# A minibinder against a Caldilinea VapC toxin

The target was a type II toxin-antitoxin system VapC family toxin from Caldilinea sp.

Target sequence: MIYLDTSALVAYYVPEPLSDIAQERLLAASAVMVSELAQIEFFSALALRQRLGHLSLSDAQRVATLFASHLAQGLYISLHLSSAVYQQAQMYIRRFDLAVKAPDALHLATAAFAQAPLVTADRQLARNAELLDIPCELLSP

Starting binder: DDDDDDELEEIEKKLEKILKKKGNIDPKKIKRLAKLIYLLSKADDDDEKFDLWIKVVDAEFEIKRN

Backbone model:
């Protein structure tokens, strides 16, 4: 069972160099968790790619519909961000020795509370997970 | 043609290896996913690649549903 951040979701749904690696990891997993934060961030990432002209409106709509359908079918374990997750994320930031932003800290805390390895394409997030002893798998070539 | 069949069989075997840890998977669904991956590997056109990728992602979830 694995927890995906937003970068891993994008790598999976939007064709890019990491898509094959993301596909293999999701295919092998017994269960895949996505937080409510990752879900909103995913749709925001599609909107940004569309605004920048990297993804057509039609293709952004197709990907968004596909992911929404997978959520509706219960194919992901959707995680709520509890008060405890917010408290832990605050503690990660309050170390003041990590380059971690609020969404990153929330992903780290959510993965830790879910007791599932964080799967990410974000190298800085993976380094922060290592420094916090949070199990993490970096999607890389 | 023989090279195409060999490549498709390699994709099927890779998928079976990845998926066998989880018990009984419908062989027809594995064959369909493998065929889509194979067609994607041969696509030249960006619109065709995107269409096939959407189908690959959806077919993967249909396998994991059951």
């Amino acid at each position: 069972m694995i927890y995906l951040d937003t970068s891993a979701l994008v790598a999976y749904y939007v064709p890019e160099p990491l898509s094959d690696i993301a596909q293999e990891r999701l295919l092998a997993a017994s269960a895949v968790m996505v937080s409510e934060l990752a879900q909103i961030e995913f749709f925001s990432a599609l909107a940004l790619r569309q605004r920048l002209g990297h993804l057509s409106l039609s293709d952004a709509q197709r990907v968004a519909t596909l992911f929404a359908s997978h959520l509706a079918q219960g194919l992901y374990i959707s995680l709520h961000l509890s008060s405890a997750v917010y408290q832990q994320a605050q503690m990660y930031i309050r170390r003041f020795d990590l380059a971690v932003k609020a969404p990153d800290a929330l992903h780290l805390a959510t993965a830790a509370f879910a007791q599932a390895p964080l799967v990410t394409a974000d190298r800085q997030l993976a380094r922060n997970a290592e420094l916090l002893d949070i199990p993490c798998e970096l999607l890389s070539p | 043609d023989d090279d195409d069949d060999d490549e498709l069989e390699e994709i099927e075997k890779k998928l079976e290896k990845i998926l066998k840890k989880k018990g009984n998977i419908d062989p027809k669904k594995i064959k369909r996913l493998a065929k889509l991956i194979y067609l994607l590997s041969k696509a030249d056109d960006d619109d065709e690649k995107f269409d096939l990728w959407i189908k690959v992602v959806d077919a993967e979830f249909e396998i994991k549903r059951n």

All structures here were predicted, and every statement about binding rests on calculations from them, not on measurement.

## The third helix and binder position 50

The first step, F50R/V57Y, made the modelled interaction far weaker. On the binder's third helix, Phe50 had rested against target Pro15, Leu55, Asp59 and Val63, and Val57 against target Tyr12, Tyr13 and Leu66. The variant could not be placed reliably. Either charge at 50 or bulk at 57 might have disturbed these largely nonpolar contacts.

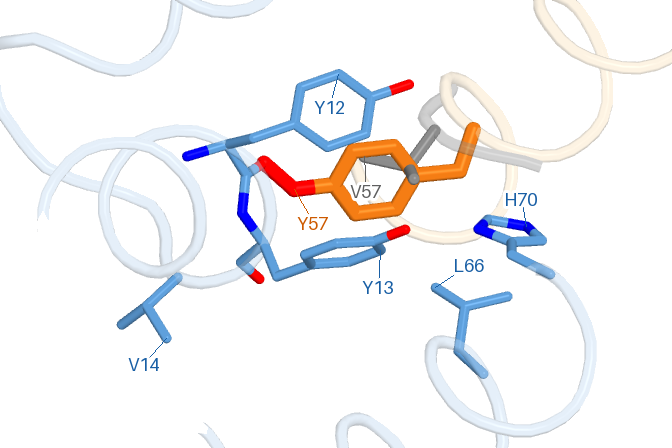
V57Y near target Tyr12, Tyr13 and Leu66, with the old side chain gray, the new one orange and target residues blue. Only one of the repeated predictions is pictured each time, with dashes for its possible hydrogen bonds; the discussion ignores those that don't recur across predictions.

F50D alone scored far below the working design, which was still the starting sequence. No trustworthy complex emerged. Aspartate probably covered too little of the target's nonpolar patch, and may also have been repelled by target Asp59.

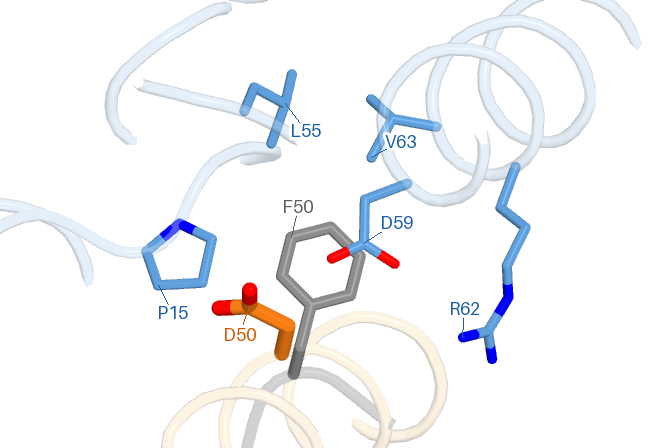
F50D near target Pro15, Leu55, Asp59 and Val63.

With F50N, the predicted effect was negative, and the binding mode was again uncertain. Asparagine resembles aspartate but is neutral, so the milder loss suggested that charge explained only part of the damage, with the missing ring likely explaining the rest.

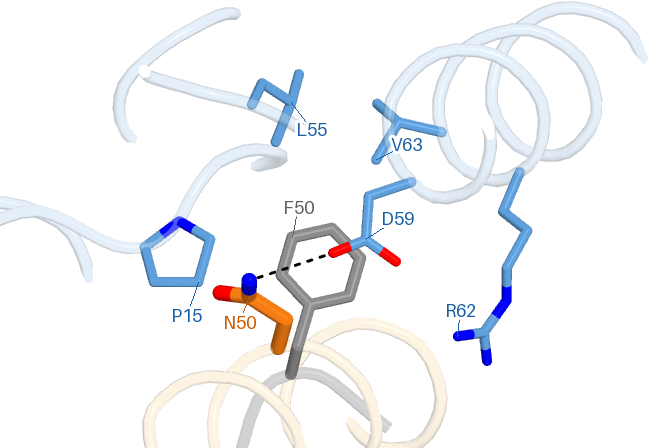
F50N beside target Pro15, Asp59 and Val63.

The calculation disfavored F50V/F61V. Binder Phe61, farther along the helix, had lain against target Tyr12, His70, Leu75 and Tyr76. Both swaps kept nonpolar character, yet the model found no dependable arrangement. Side-chain size presumably mattered at one or both sites.

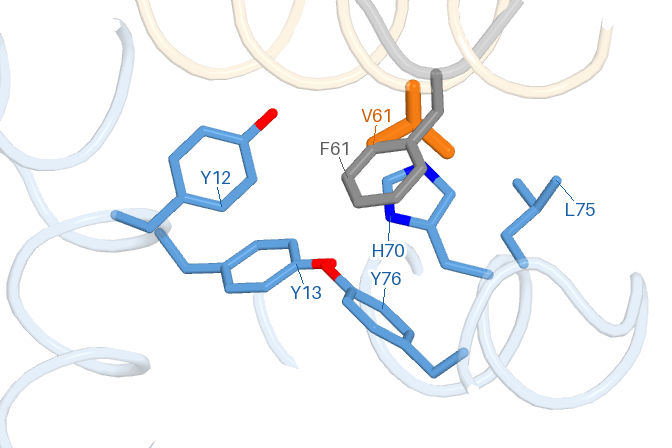
F61V near target Tyr12, His70, Leu75 and Tyr76.

## Along the target helix bearing Gln23, Glu24 and Leu27

V56I left the modelled interaction essentially unchanged and was not kept. Valine and isoleucine at this third-helix position both only grazed target Gln23, so the extra carbon apparently had little to bury. Nearby, binder Glu60 gained a hydrogen bond to Gln23 but lost one to the backbone of target Leu27.

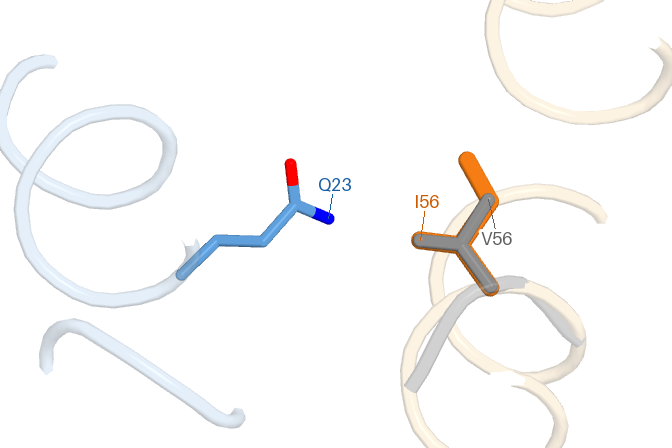
V56I beside target Gln23.

K14R, on the binder's first helix, also scored level with the working design and was set aside. Lys14 had formed a salt bridge with target Glu24, whereas arginine made no lasting contact. Binder Lys64 also lost its hydrogen bond to the backbone of target Ala29. Neither link seemed essential.

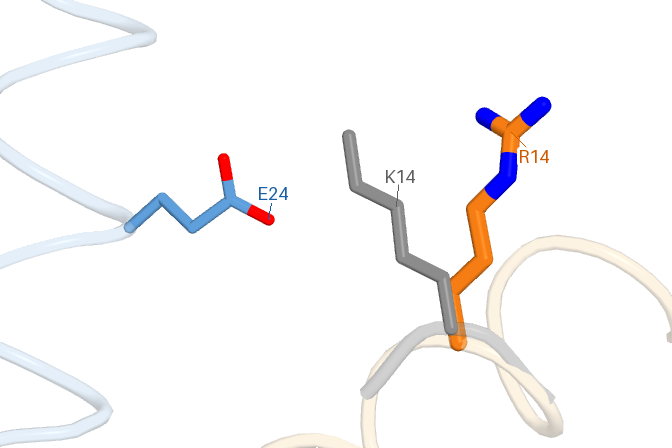
K14R near target Glu24.

E60I made the modelled interaction far stronger and became the working design. On the third helix, Glu60 had lain against target Tyr12 and Leu27, hydrogen bonding to the former and to the latter's backbone. Isoleucine gave up those bonds and nestled among target Tyr12, Gln23 and Leu27. Burying a carboxylate means stripping away its water, a cost the hydrogen bonds probably had not repaid. Binder Leu33 now reached Leu27 too, while binder Trp53 shifted from target Tyr12 toward Tyr13 and Val14.

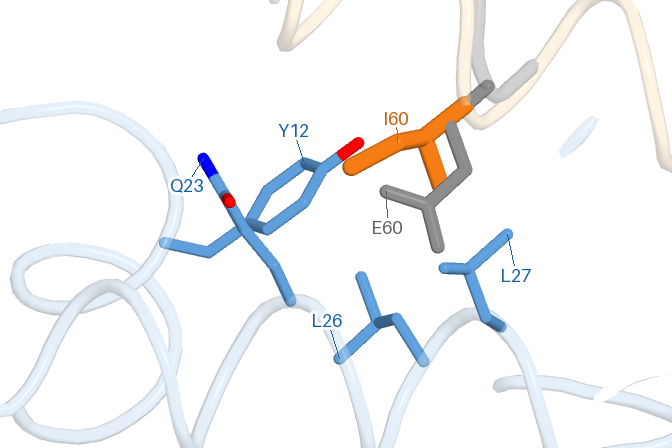
E60I among target Tyr12, Gln23, Leu26 and Leu27.

## Target Leu27 and the patch around Pro15

L19I/F50K was computed to be unfavorable. On the first helix, Ile19 touched target Leu27 just as leucine had. Binder Lys50 formed a salt bridge with target Asp59 but abandoned Pro15, Leu55 and Val63, and binder Ile54 also lost Val63. Although neither swap was tried alone, these contacts suggested that an ion pair was a poor substitute for nonpolar burial.

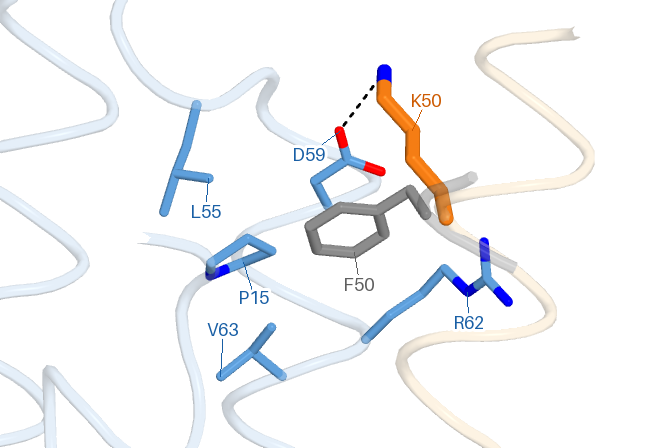
F50K near target Pro15, Leu55, Asp59 and Val63.

K14N/F50N fell far below the working design in the calculation. It removed the charge that paired with target Glu24 and the ring that covered target Pro15, leaving no credible docked structure. F50N had already hurt on the starting sequence, but the share due to K14N could not be separated.

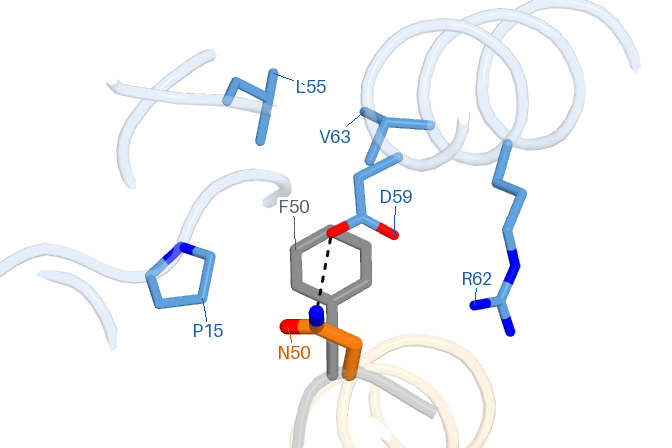
F50N with target Pro15, Leu55, Arg62 and Val63.

## Around target residues 23 to 29

The predicted effect of I37K was neutral, so it was not carried forward. Ile37, on the binder's second helix, had made no persistent target contact. Lysine reached out to hydrogen bond with target Gln23, and binder Lys64 settled against target Leu26. A peripheral hydrogen bond competes with water, which may explain the lack of benefit.

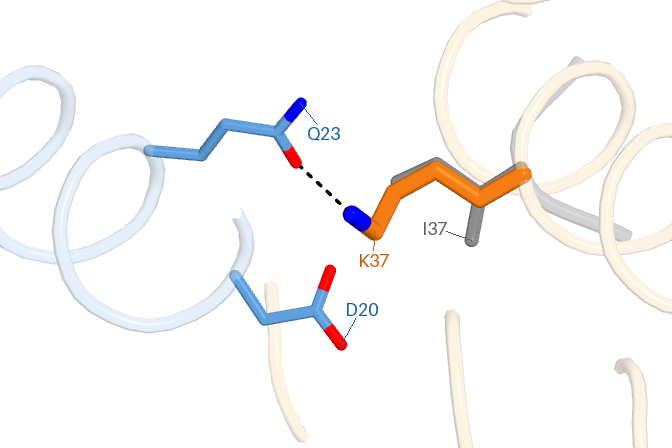
I37K near target Asp20 and Gln23.

K64S scored about the same as the working design, which kept its lysine. Near the end of the third helix, Lys64 had hydrogen bonded to the backbones of target Leu26 and Ala29, while the short serine merely brushed Leu26. Binder Lys22 gained a hydrogen bond to the backbone of target Leu27, perhaps compensating.

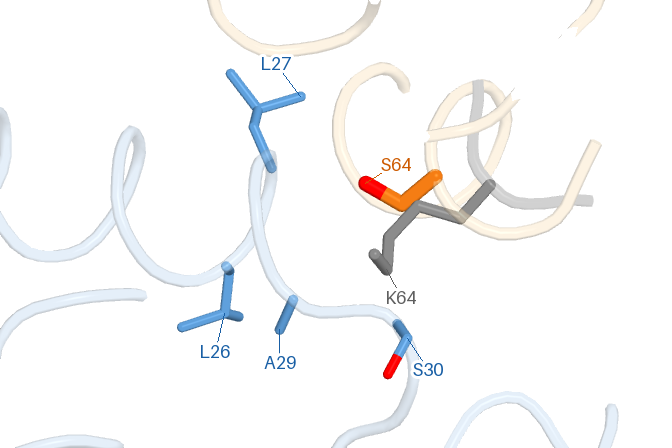
K64S near target Leu26, Leu27 and Ala29.

I60M made no clear difference to predicted binding, and isoleucine stayed. Methionine met the same target residues, Tyr12, Gln23 and Leu27, although binder Leu33 lost touch with Leu27. Since a flexible chain served as well as a branched one, nonpolar character appeared to matter more here than exact shape.

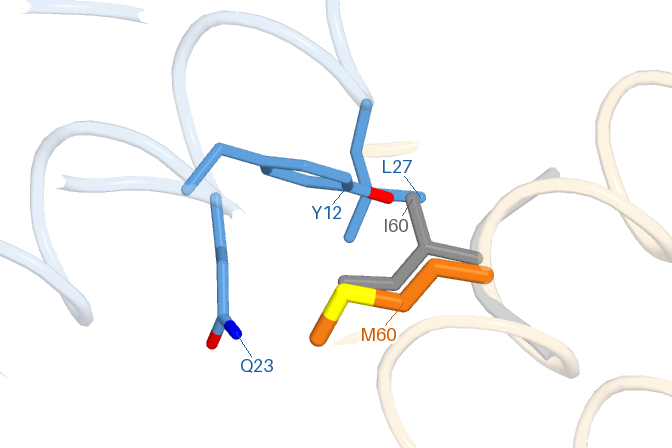
I60M among target Tyr12, Gln23 and Leu27.

## The binder's first loop and position 50

With K22Y/F50Y, the modelled interaction became far weaker. Binder Lys22, in the loop after the first helix, had hydrogen bonded to the backbone of target Ala29, and Phe50 had occupied its usual patch. The new complex was too uncertain to interpret. A poorly accommodated hydroxyl at 50 would fit the other results there, but the ring at 22 could also have been responsible.

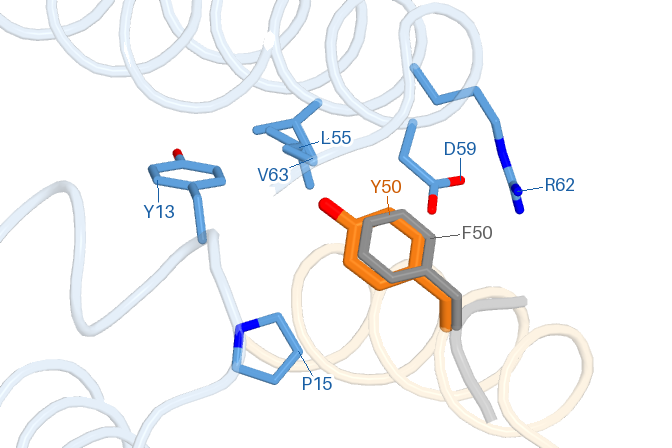
F50Y near target Tyr13, Pro15, Leu55 and Val63.

K22V was neither favored nor disfavored by the calculation and was dropped. Valine exchanged the hydrogen bond to target Ala29 for contact with target Ala28, while binder Phe50 slipped off target Leu55. Lysine thus seemed dispensable, hinting that its removal alone did not explain the previous step.

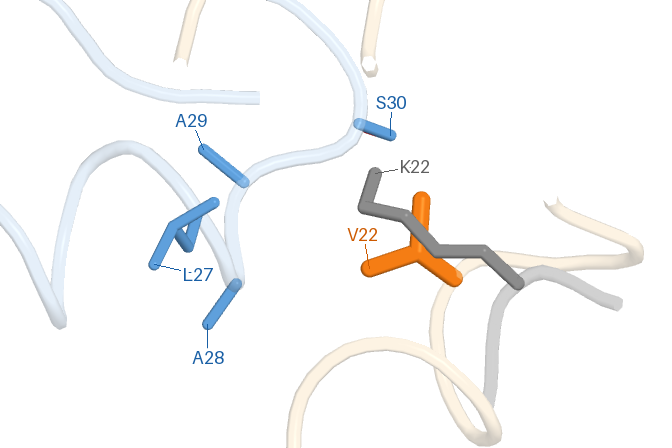
K22V near target Leu27, Ala28 and Ala29.

## Target Tyr12 to Pro15 and His70 to Leu75

W53H/F61Y scored above the working design and replaced it. Both positions lay on the third helix. Trp53 had hydrogen bonded to the backbone of target Tyr13 and touched Tyr13, Val14, Pro15, Ser19 and Gln23. The smaller histidine let go of Ser19 and Gln23, kept the rest and added a hydrogen bond to the backbone of target Tyr12. Binder Tyr61 retained phenylalanine's contacts with target His70 and Leu75, left Tyr12, Leu26 and Tyr76, and hydrogen bonded to Gln73.

Elsewhere, binder Lys64 gained target Leu75, while binder Ile54 and Asp58 lost some packing against the target helix bearing Arg62 and Leu66. Well-placed polar groups on the rings may have outweighed the losses, but neither swap could be credited alone.

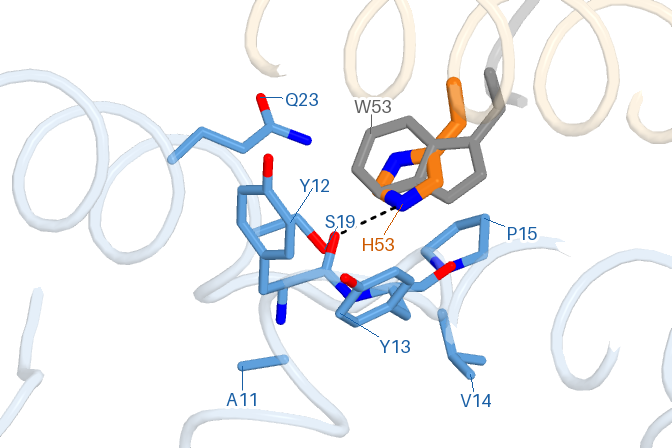
W53H near target Tyr12, Tyr13, Val14 and Pro15.

R65M had a positive predicted effect and was carried forward. Arg65, near the binder's C-terminus, no longer had a stable target contact by this step. Methionine lay against the target loop at Gly74 and Leu75, probably helping by covering nonpolar surface. The gain came even though binder Tyr61 lost its hydrogen bond to target Gln73 and binder Lys64 moved off target Leu27.

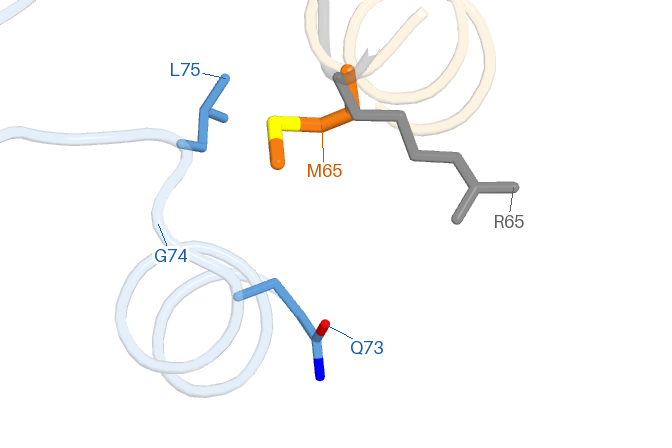
R65M beside target Gln73, Gly74 and Leu75.

## The binder's second helix

Y38N did not appreciably change the modelled interaction and was not adopted. Neither tyrosine nor asparagine engaged the target from this second-helix position, which likely explained the indifference.

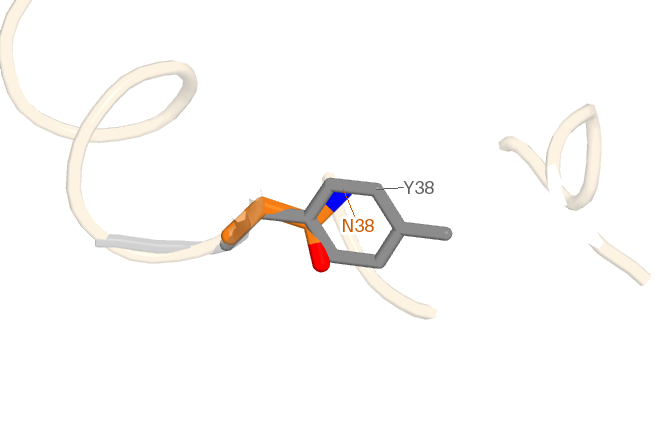
Y38N, with no target residue close enough to be drawn.

## The whole interface

The best design combined W53H/E60I/F61Y/R65M. It scored far above the starting binder, with a confidently predicted interface.

Final binder: DDDDDDELEEIEKKLEKILKKKGNIDPKKIKRLAKLIYLLSKADDDDEKFDLHIKVVDAIYEIKMN

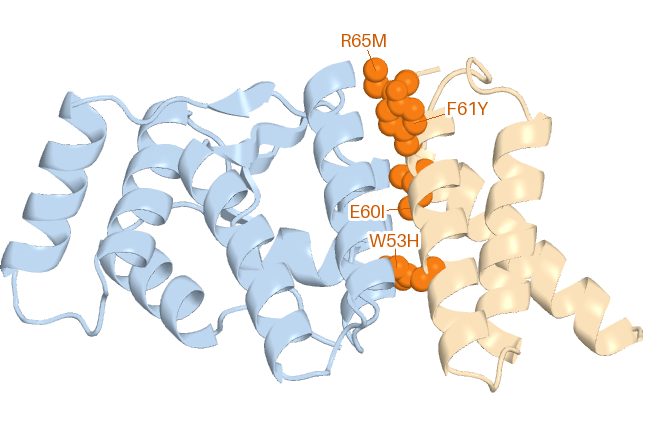
The final complex, with the target pale blue, the binder pale orange and side chains that differ from the start as orange spheres.

The predictions favored a largely nonpolar face on the binder's third helix. They preferred phenylalanine at 50, over target Pro15, Leu55 and Val63; isoleucine or methionine at 60, against target Tyr12, Gln23 and Leu27; and methionine at 65, on target Gly74 and Leu75. Histidine at 53 and tyrosine at 61 were favored as a pair. Binder Ile54 and Val57 covered target Leu66, and binder Ile18, Leu19 and Leu33 surrounded target Leu27, though none was varied alone.

Swaps at binder positions 37, 38, 56 and 64, along with K14R and K22V, mattered little. The calculations argued chiefly against glutamate at 60 and against replacing Phe50, especially with a small polar or acidic residue. On this target, they favored covering the nonpolar patches over adding isolated polar contacts at the rim.